# Binding a charged helical surface on NADH-quinone oxidoreductase subunit 2

How should a binder meet a surface that mixes acidic, basic and aromatic side chains? This site on NADH-quinone oxidoreductase subunit 2 from Lachnospiraceae is rich in glutamate, with arginine and tyrosine close by. Covering a charged group strips away its water, a cost that new interactions must repay.

Target sequence: MKEEIREIIDYYSKQRNPQEQENIVAMLREIQEAEGCITMKVQEEAAEALGVKPSVLSCIIKRYPSLKEVDYAHEMVLCTGKSCQCKNSMEILDMVRKEFGISKDGISADGSFHLTTRNCLKQCRTSPNMLLDGELYANLTKEKVISLLEKRR

Starting minibinder, 83 residues: SKQHRLQMRAVWRELHKYAVSVIKQASDLNPEKLIKEVRPRSLELMDETMLKDFGMKMSEKDKKKMLKRLEKRVRDFVEDRLQ

Modelled complex:
């Protein structure tokens, strides 16, 4: 879990009424702005820190259309495109799909990852690139990707 | 940097509290009117919070980014209330 998310949870857990809905909603909005969504792992850690059941967070999220709950722990975006470097990106994509059992919905067999692809908007000579929970990883090899993903299972 | 991240979050939390207070009292949930209403005091709060908590003035670049964030938050708040 990112240090920024831990900082957010810590702040809201120390407020006067940490279990009140307004406090929980404010926390969840900051988390979503930092990560783009609210994962189950983050909900579990936040619930523990605030002293509430995880179901309380889930109920709140469902009441607010602007809050996005997801069932996976990690978001992975692999950049692909049309060039000599993109052939290596496709080999990495195929390996990830096979090794982690990526479904049609982009979710790994163990439910830990959501994989999406993007056409590379920048050919910055660091291809293959991916975003893992919003952090850029460049100059990827199959071995580096496996290592990064296994550390987060 | 970690220090800059902490500064922006402190400012954001003051702006968020202010915006929520305005929207809760609003009889008209028009997002453009609400953004226009919260903007002047939000600019003051940015400088007040930055000076009070960190002894610094907030850069114009950071103020511009924070205002865009605030505008989006107001629109999301209105969307949530209309559901």
């Amino acid at each position: 879990m990112k240090e920024e998310i831990r900082e957010i949870i810590d702040y809201y857990s120390k407020q006067r009424n940490p279990q009140e809905q307004e406090n929980i909603v404010a926390m969840l909005r900051e988390i979503q702005e930092a990560e783009g969504c609210i994962t189950m792992k983050v909900q579990e850690e936040a619930a523990e820190a605030l002293g509430v059941k995880p179901s309380v967070l889930s109920c709140i999220i469902k009441r607010y259309p602007s809050l996005k709950e997801v069932d996976y722990a990690h978001e992975m975006v692999l950049c692909t495109g049309k060039s000599c470097q993109c052939k290596n990106s496709m080999e990495i994509l195929d390996m990830v799909r096979k090794e982690f059992g990526i479904s049609k919905d982009g979710i790994s067999a163990d439910g830990s990852f959501h994989l999406t692809t993007r056409n590379c908007l920048k050919q910055c000579r660091t291809s293959p690139n991916m975003l893992l929970d919003g952090e850029l990883y460049a100059n990827l090899t199959k071995e580096k990707v496996i290592s990064l993903l296994e550390k987060r299972r | 940097s970690k220090q800059h991240r902490l500064q922006m979050r402190a400012v954001w939390r003051e702006l968020h509290k202010y915006a929520v207070s305005v929207i809760k009292q609003a009889s008209d949930l028009n997002p453009e009117k609400l953004i226009k209403e919260v903007r002047p005091r939000s600019l003051e709060l940015m400088d007040e919070t930055m000076l009070k908590d960190f002894g610094m003035k907030m850069s114009e670049k950071d103020k511009k980014k924070m205002l865009k964030r605030l505008e989006k938050r107001v629109r999301d708040f209105v969307e949530d209330r209309l559901q």

All structures and binding changes here are computational predictions, not experimental observations. The binder meets the target through helices 1 and 3. Each mutant is compared with the parent, the best design so far.

## Helix 3 and the target's Tyr64 loop

D76K leaves predicted affinity about level. The binder's Asp76 rests against target Ser66, whereas lysine lies against Tyr64. The pose shifts and helix 1 rearranges its salt bridges, with no net benefit from the charge reversal.

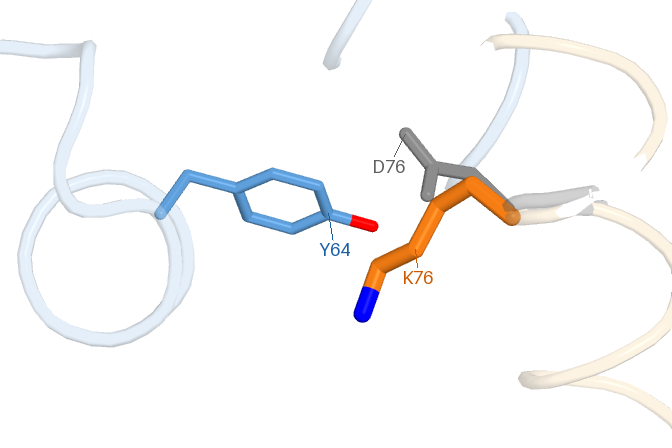
D76K beside target Tyr64, with the old binder laid onto the new pose, the old side chain gray, the new one orange and target residues blue. In every panel, a dashed line is a polar contact in that particular model; the description keeps to bonds found in a majority of the models.

D80W also performs much like the parent in silico. Binder Asp80 forms a salt bridge with target Arg29 and hydrogen bonds with Ser66. In a shifted pose, tryptophan instead hydrogen bonds to target Gln21 and leans on Arg63, which may compensate. The starting design remains the parent.

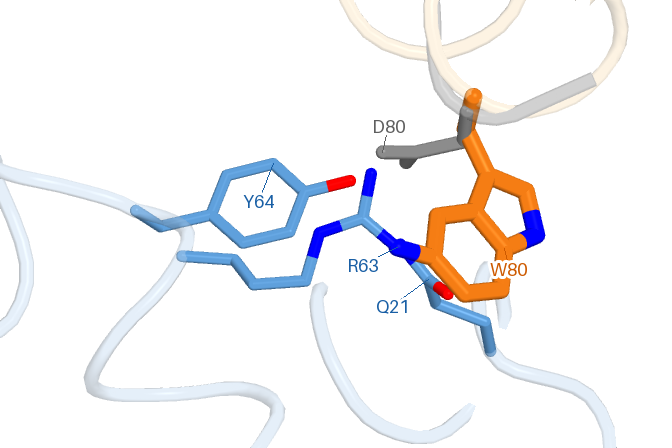
D80W with target Gln21, Arg63 and Tyr64, the old binder superimposed on the new pose.

## Around the target's Tyr11, Arg29 and Glu30

R13W brings no appreciable predicted change. On binder helix 1, Arg13 touches target Tyr11 and pairs with Glu30. Tryptophan spreads across target Tyr11, Tyr12, Glu22, Asn23 and Ala26 and hydrogen bonds to Gln15. Salt bridges disappear here and at binder Arg9 and Lys24, perhaps cancelling the broader packing.

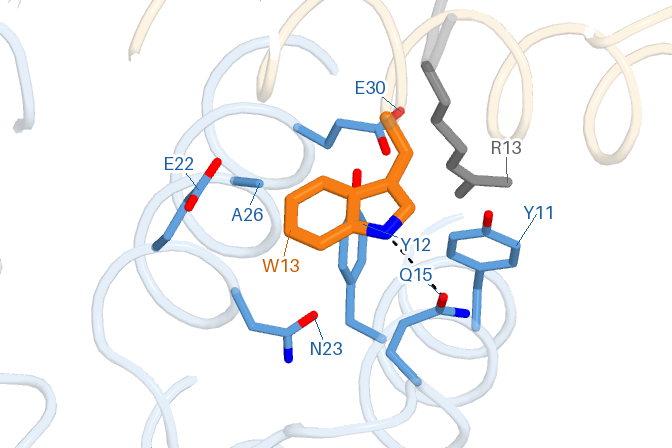
R13W among target Tyr11, Tyr12, Gln15, Glu22 and Glu30.

With D76E, predicted affinity holds steady. The longer glutamate keeps the contact with target Ser66 and reaches Arg29, while binder Lys72 pairs with target Glu33. These added salt bridges may only just repay their desolvation, and the substitution is not kept.

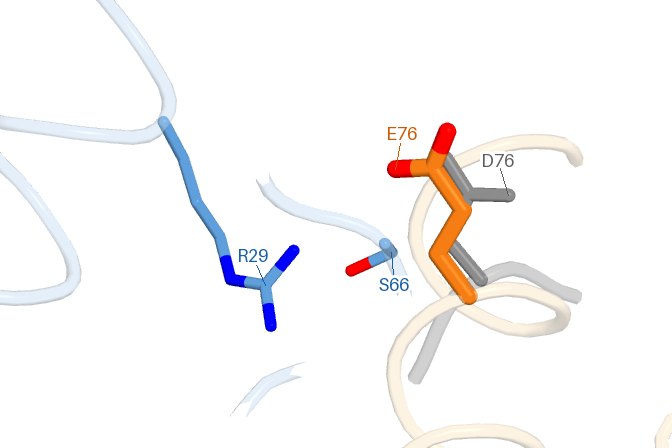
D76E with target Arg29 and Ser66.

R13H gives a large predicted gain and becomes the parent. Histidine gives up the salt bridge to target Glu30 and nestles against Tyr11, Tyr12 and Gln15. Binder Arg9 loses its bridges to target Glu4 and Glu7 and settles against Tyr11 and Glu30. A compact polar ring probably fits here better than arginine or tryptophan; Arg9 rearranges similarly in R13W, so its movement alone seems insufficient.

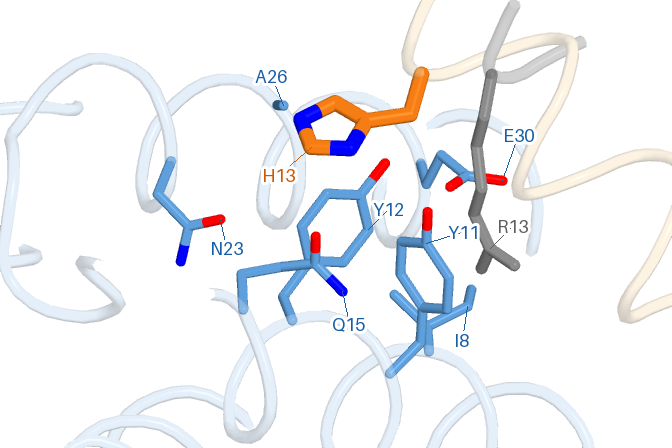
R13H with target Tyr11, Tyr12, Gln15, Glu30 and their neighbours.

R9D makes predicted affinity fall steeply. In the parent, Arg9 lies along target Ile8 and Tyr11 and forms a salt bridge with Glu30. The mutant cannot be placed reliably on the target, so its contacts are unknown. A short acid plausibly sacrifices packing while repelling the surrounding glutamates.

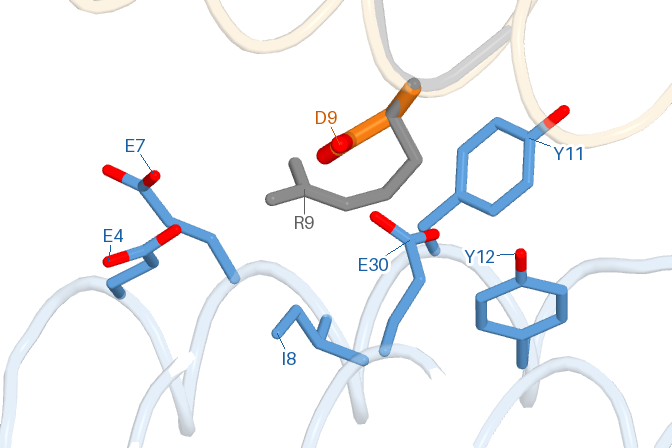
R9D laid onto the parent's pose, near target Glu4, Glu7, Ile8, Tyr11 and Glu30.

R73L far outperforms the parent in silico and is carried forward with R13H. On binder helix 3, Arg73 pairs with target Glu33 but sits close to the positive charge of Arg29. Leucine still lies against Arg29, without a charge of its own. Relief of that repulsion likely outweighs the lost salt bridge. Binder His13 also gains a hydrogen bond to target Glu22.

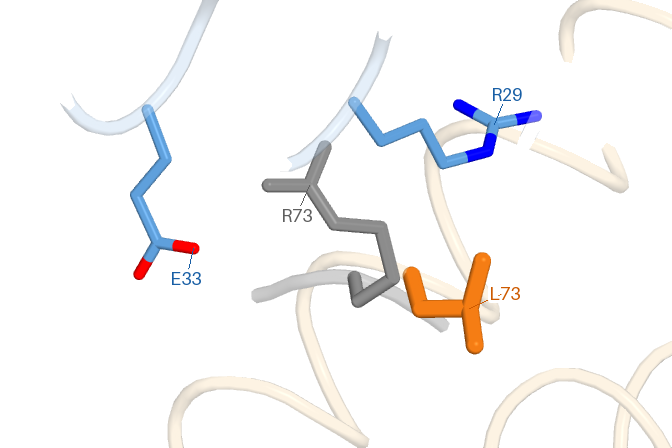
R73L beside target Arg29 and Glu33.

H13N produces a predicted loss. Asparagine still touches target Tyr11 and Tyr12 and hydrogen bonds to Gln15, but lacks histidine's bond to Glu22. Binder His16 and Lys17 lose hold of that glutamate too, although Lys24 gains a salt bridge to it. The small amide appears to support this network less well than the ring.

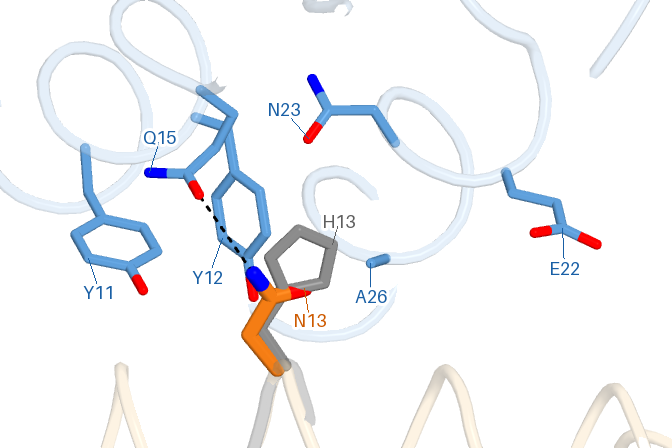
H13N with target Tyr11, Tyr12, Gln15 and Glu22.

For L73F, the predicted loss is large. Both side chains contact target Arg29, so the local contacts do not explain it. Over on helix 1, binder His13 and His16 lose their hydrogen bonds to target Glu22, suggesting that the bulky ring disturbs how the helices sit.

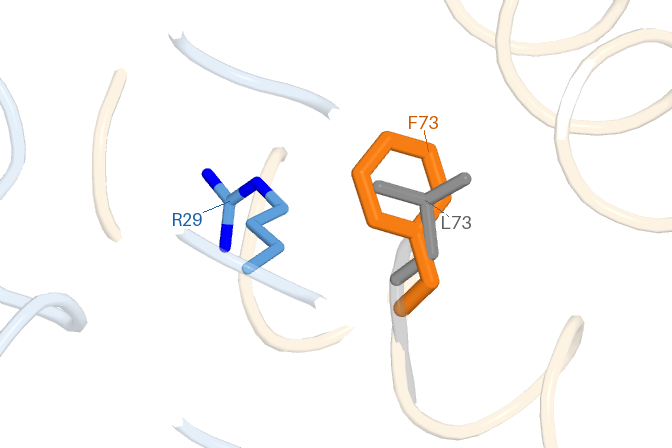
L73F against target Arg29.

H13Q underperforms in silico. Glutamine hydrogen bonds to target Tyr11 and Gln15 but gives up histidine's contacts with Tyr12 and Glu22, and binder His16 loses target Glu22 and Val25. Since both amides fall short, ring shape probably matters alongside hydrogen bonding. The parent remains R13H+R73L.

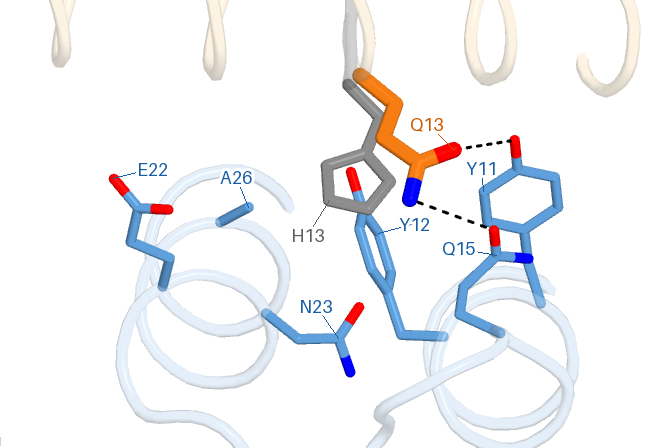
H13Q with target Tyr11, Tyr12, Gln15 and Glu22.

## Along helix 1 and across to helix 3

K2H makes little difference to predicted affinity. Binder Lys2 pairs with target Glu3 and touches Glu7, whereas histidine hydrogen bonds to Glu7. The salt bridge near the chain's end seems dispensable, as exposed ion pairs often are.

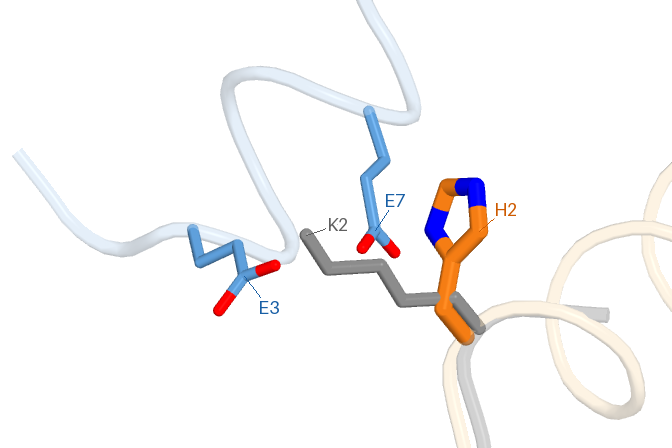
K2H near target Glu3 and Glu7.

With R9M, predicted affinity falls. Methionine retains much of arginine's packing, against target Ile8, Tyr11 and Glu30, and adds Glu7. However, it misses target Tyr12 and cannot form the Glu30 salt bridge. Read alongside R9D, this suggests that binder position 9 benefits from positive charge as well as length.

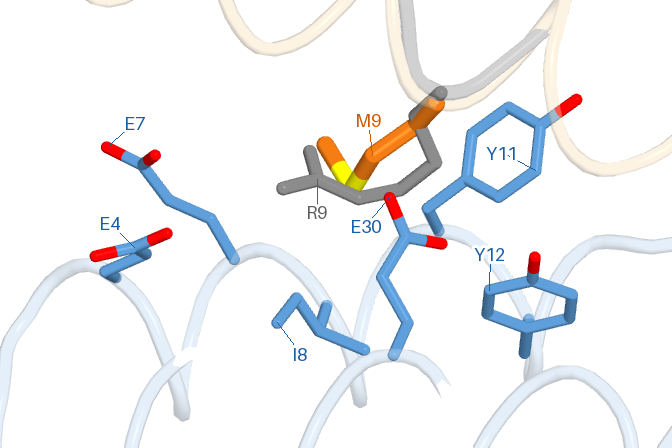
R9M among target Glu7, Ile8, Tyr11, Tyr12 and Glu30.

K2L roughly ties with the parent in silico and is set aside. Leucine keeps the contact with target Glu7 and drops the bridge to Glu3, while binder Arg5 no longer rests on target Glu4. Charge evidently matters less here than at position 9.

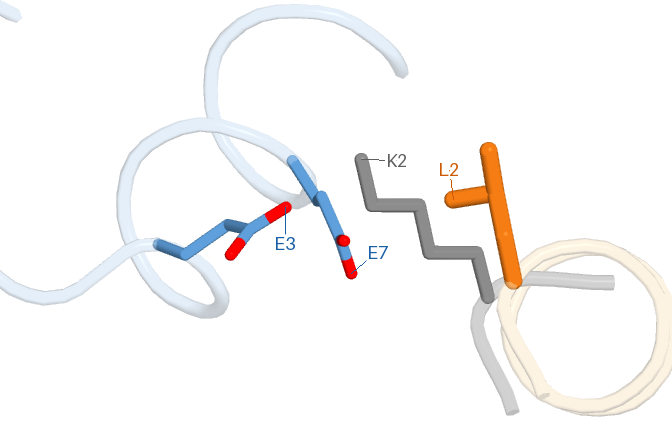
K2L near target Glu3 and Glu7.

W12Y yields a predicted gain, making W12Y+R13H+R73L the parent. The binder's new tyrosine lies against target Glu30, just as tryptophan does, and binder Arg9 adds a contact with target Glu7. A smaller ring bearing a hydroxyl may suit these charged surroundings, but the contacts offer no clear explanation.

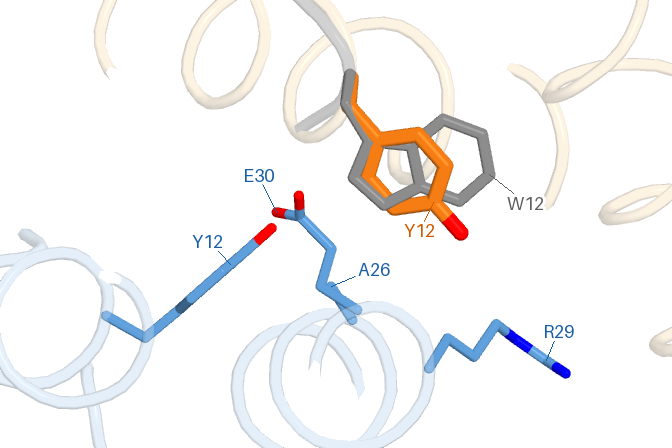
The binder's W12Y with the target's Tyr12, Ala26, Arg29 and Glu30.

H16R underperforms by a wide margin in silico. Binder His16 hydrogen bonds to both target Glu22 and Arg29 and fits against Val25 and Ala26; arginine keeps only the Ala26 contact. Binder Leu6, Arg9 and Ala10 also lose contacts with the target's tyrosines. Neutral histidine can both donate and accept hydrogen bonds, which probably lets it link opposite charges in a way the long, positive arginine cannot.

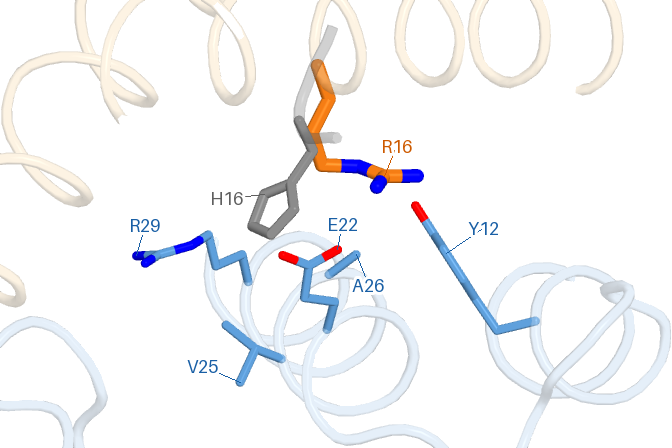
H16R with target Glu22, Val25, Ala26 and Arg29.

K2Y leaves predicted affinity essentially unchanged. In this parent, Lys2 simply rests on target Glu7, and tyrosine does the same, while binder Arg9 loses its contact with that residue. Position 2 appears to tolerate quite different side chains.

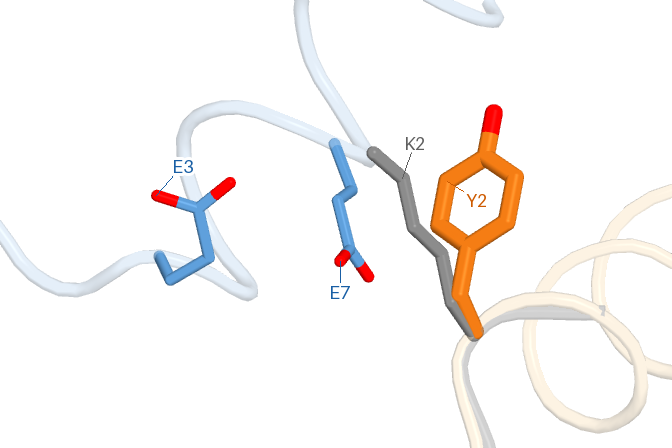
K2Y near target Glu3 and Glu7.

L73V is about neutral in silico, so leucine stays. The shorter valine only grazes target Arg29, but binder Asp76 and Phe77 now engage that arginine, and binder Val20 meets target Glu22. These contacts may make up for the reduced packing at position 73.

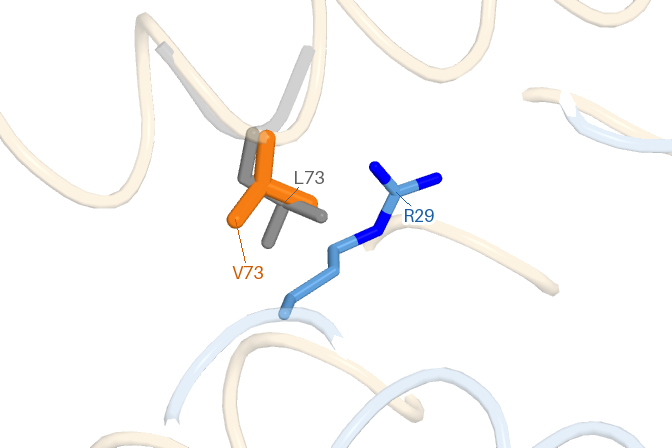
L73V beside target Arg29.

## The interface as a whole

The best design is W12Y+R13H+R73L, with a large predicted gain over the start and a confidently modelled interface.

Its sequence: SKQHRLQMRAVYHELHKYAVSVIKQASDLNPEKLIKEVRPRSLELMDETMLKDFGMKMSEKDKKKMLKRLEKLVRDFVEDRLQ

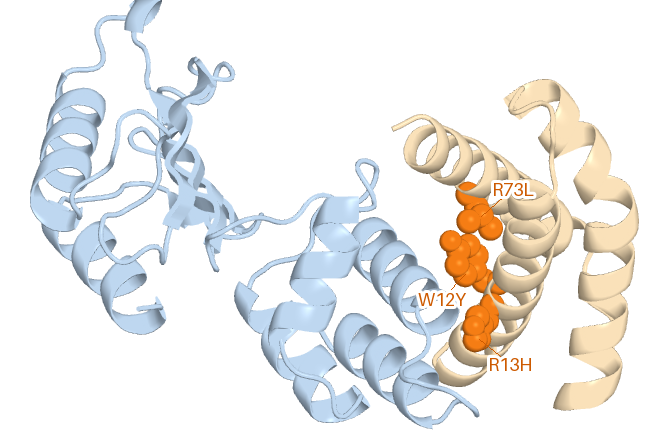
The final complex, with the target pale blue, the binder pale orange and the side chains changed by W12Y+R13H+R73L as orange spheres.

On binder helix 1, the predictions favor a long, positive side chain at position 9, lying across target Ile8 and Tyr11 and pairing with Glu30. They prefer tyrosine to tryptophan at position 12. Histidine is favored both at position 13, against the target's Tyr11, Tyr12 and Gln15, and at position 16, between target Glu22 and Arg29.

On helix 3, they favor a modest aliphatic side chain, leucine or valine, at position 73 beside target Arg29. Binder Asp76 and Asp80 contact the target's loop but, like position 2, tolerate the replacements tried.

The choices to avoid, by these predictions, are an acid or methionine at binder position 9, arginine, tryptophan or an amide at 13, arginine at 16, and arginine or phenylalanine at 73. Acidic as this surface is, positive charge is favored only in the right place, and an extra salt bridge is no guarantee of higher predicted affinity.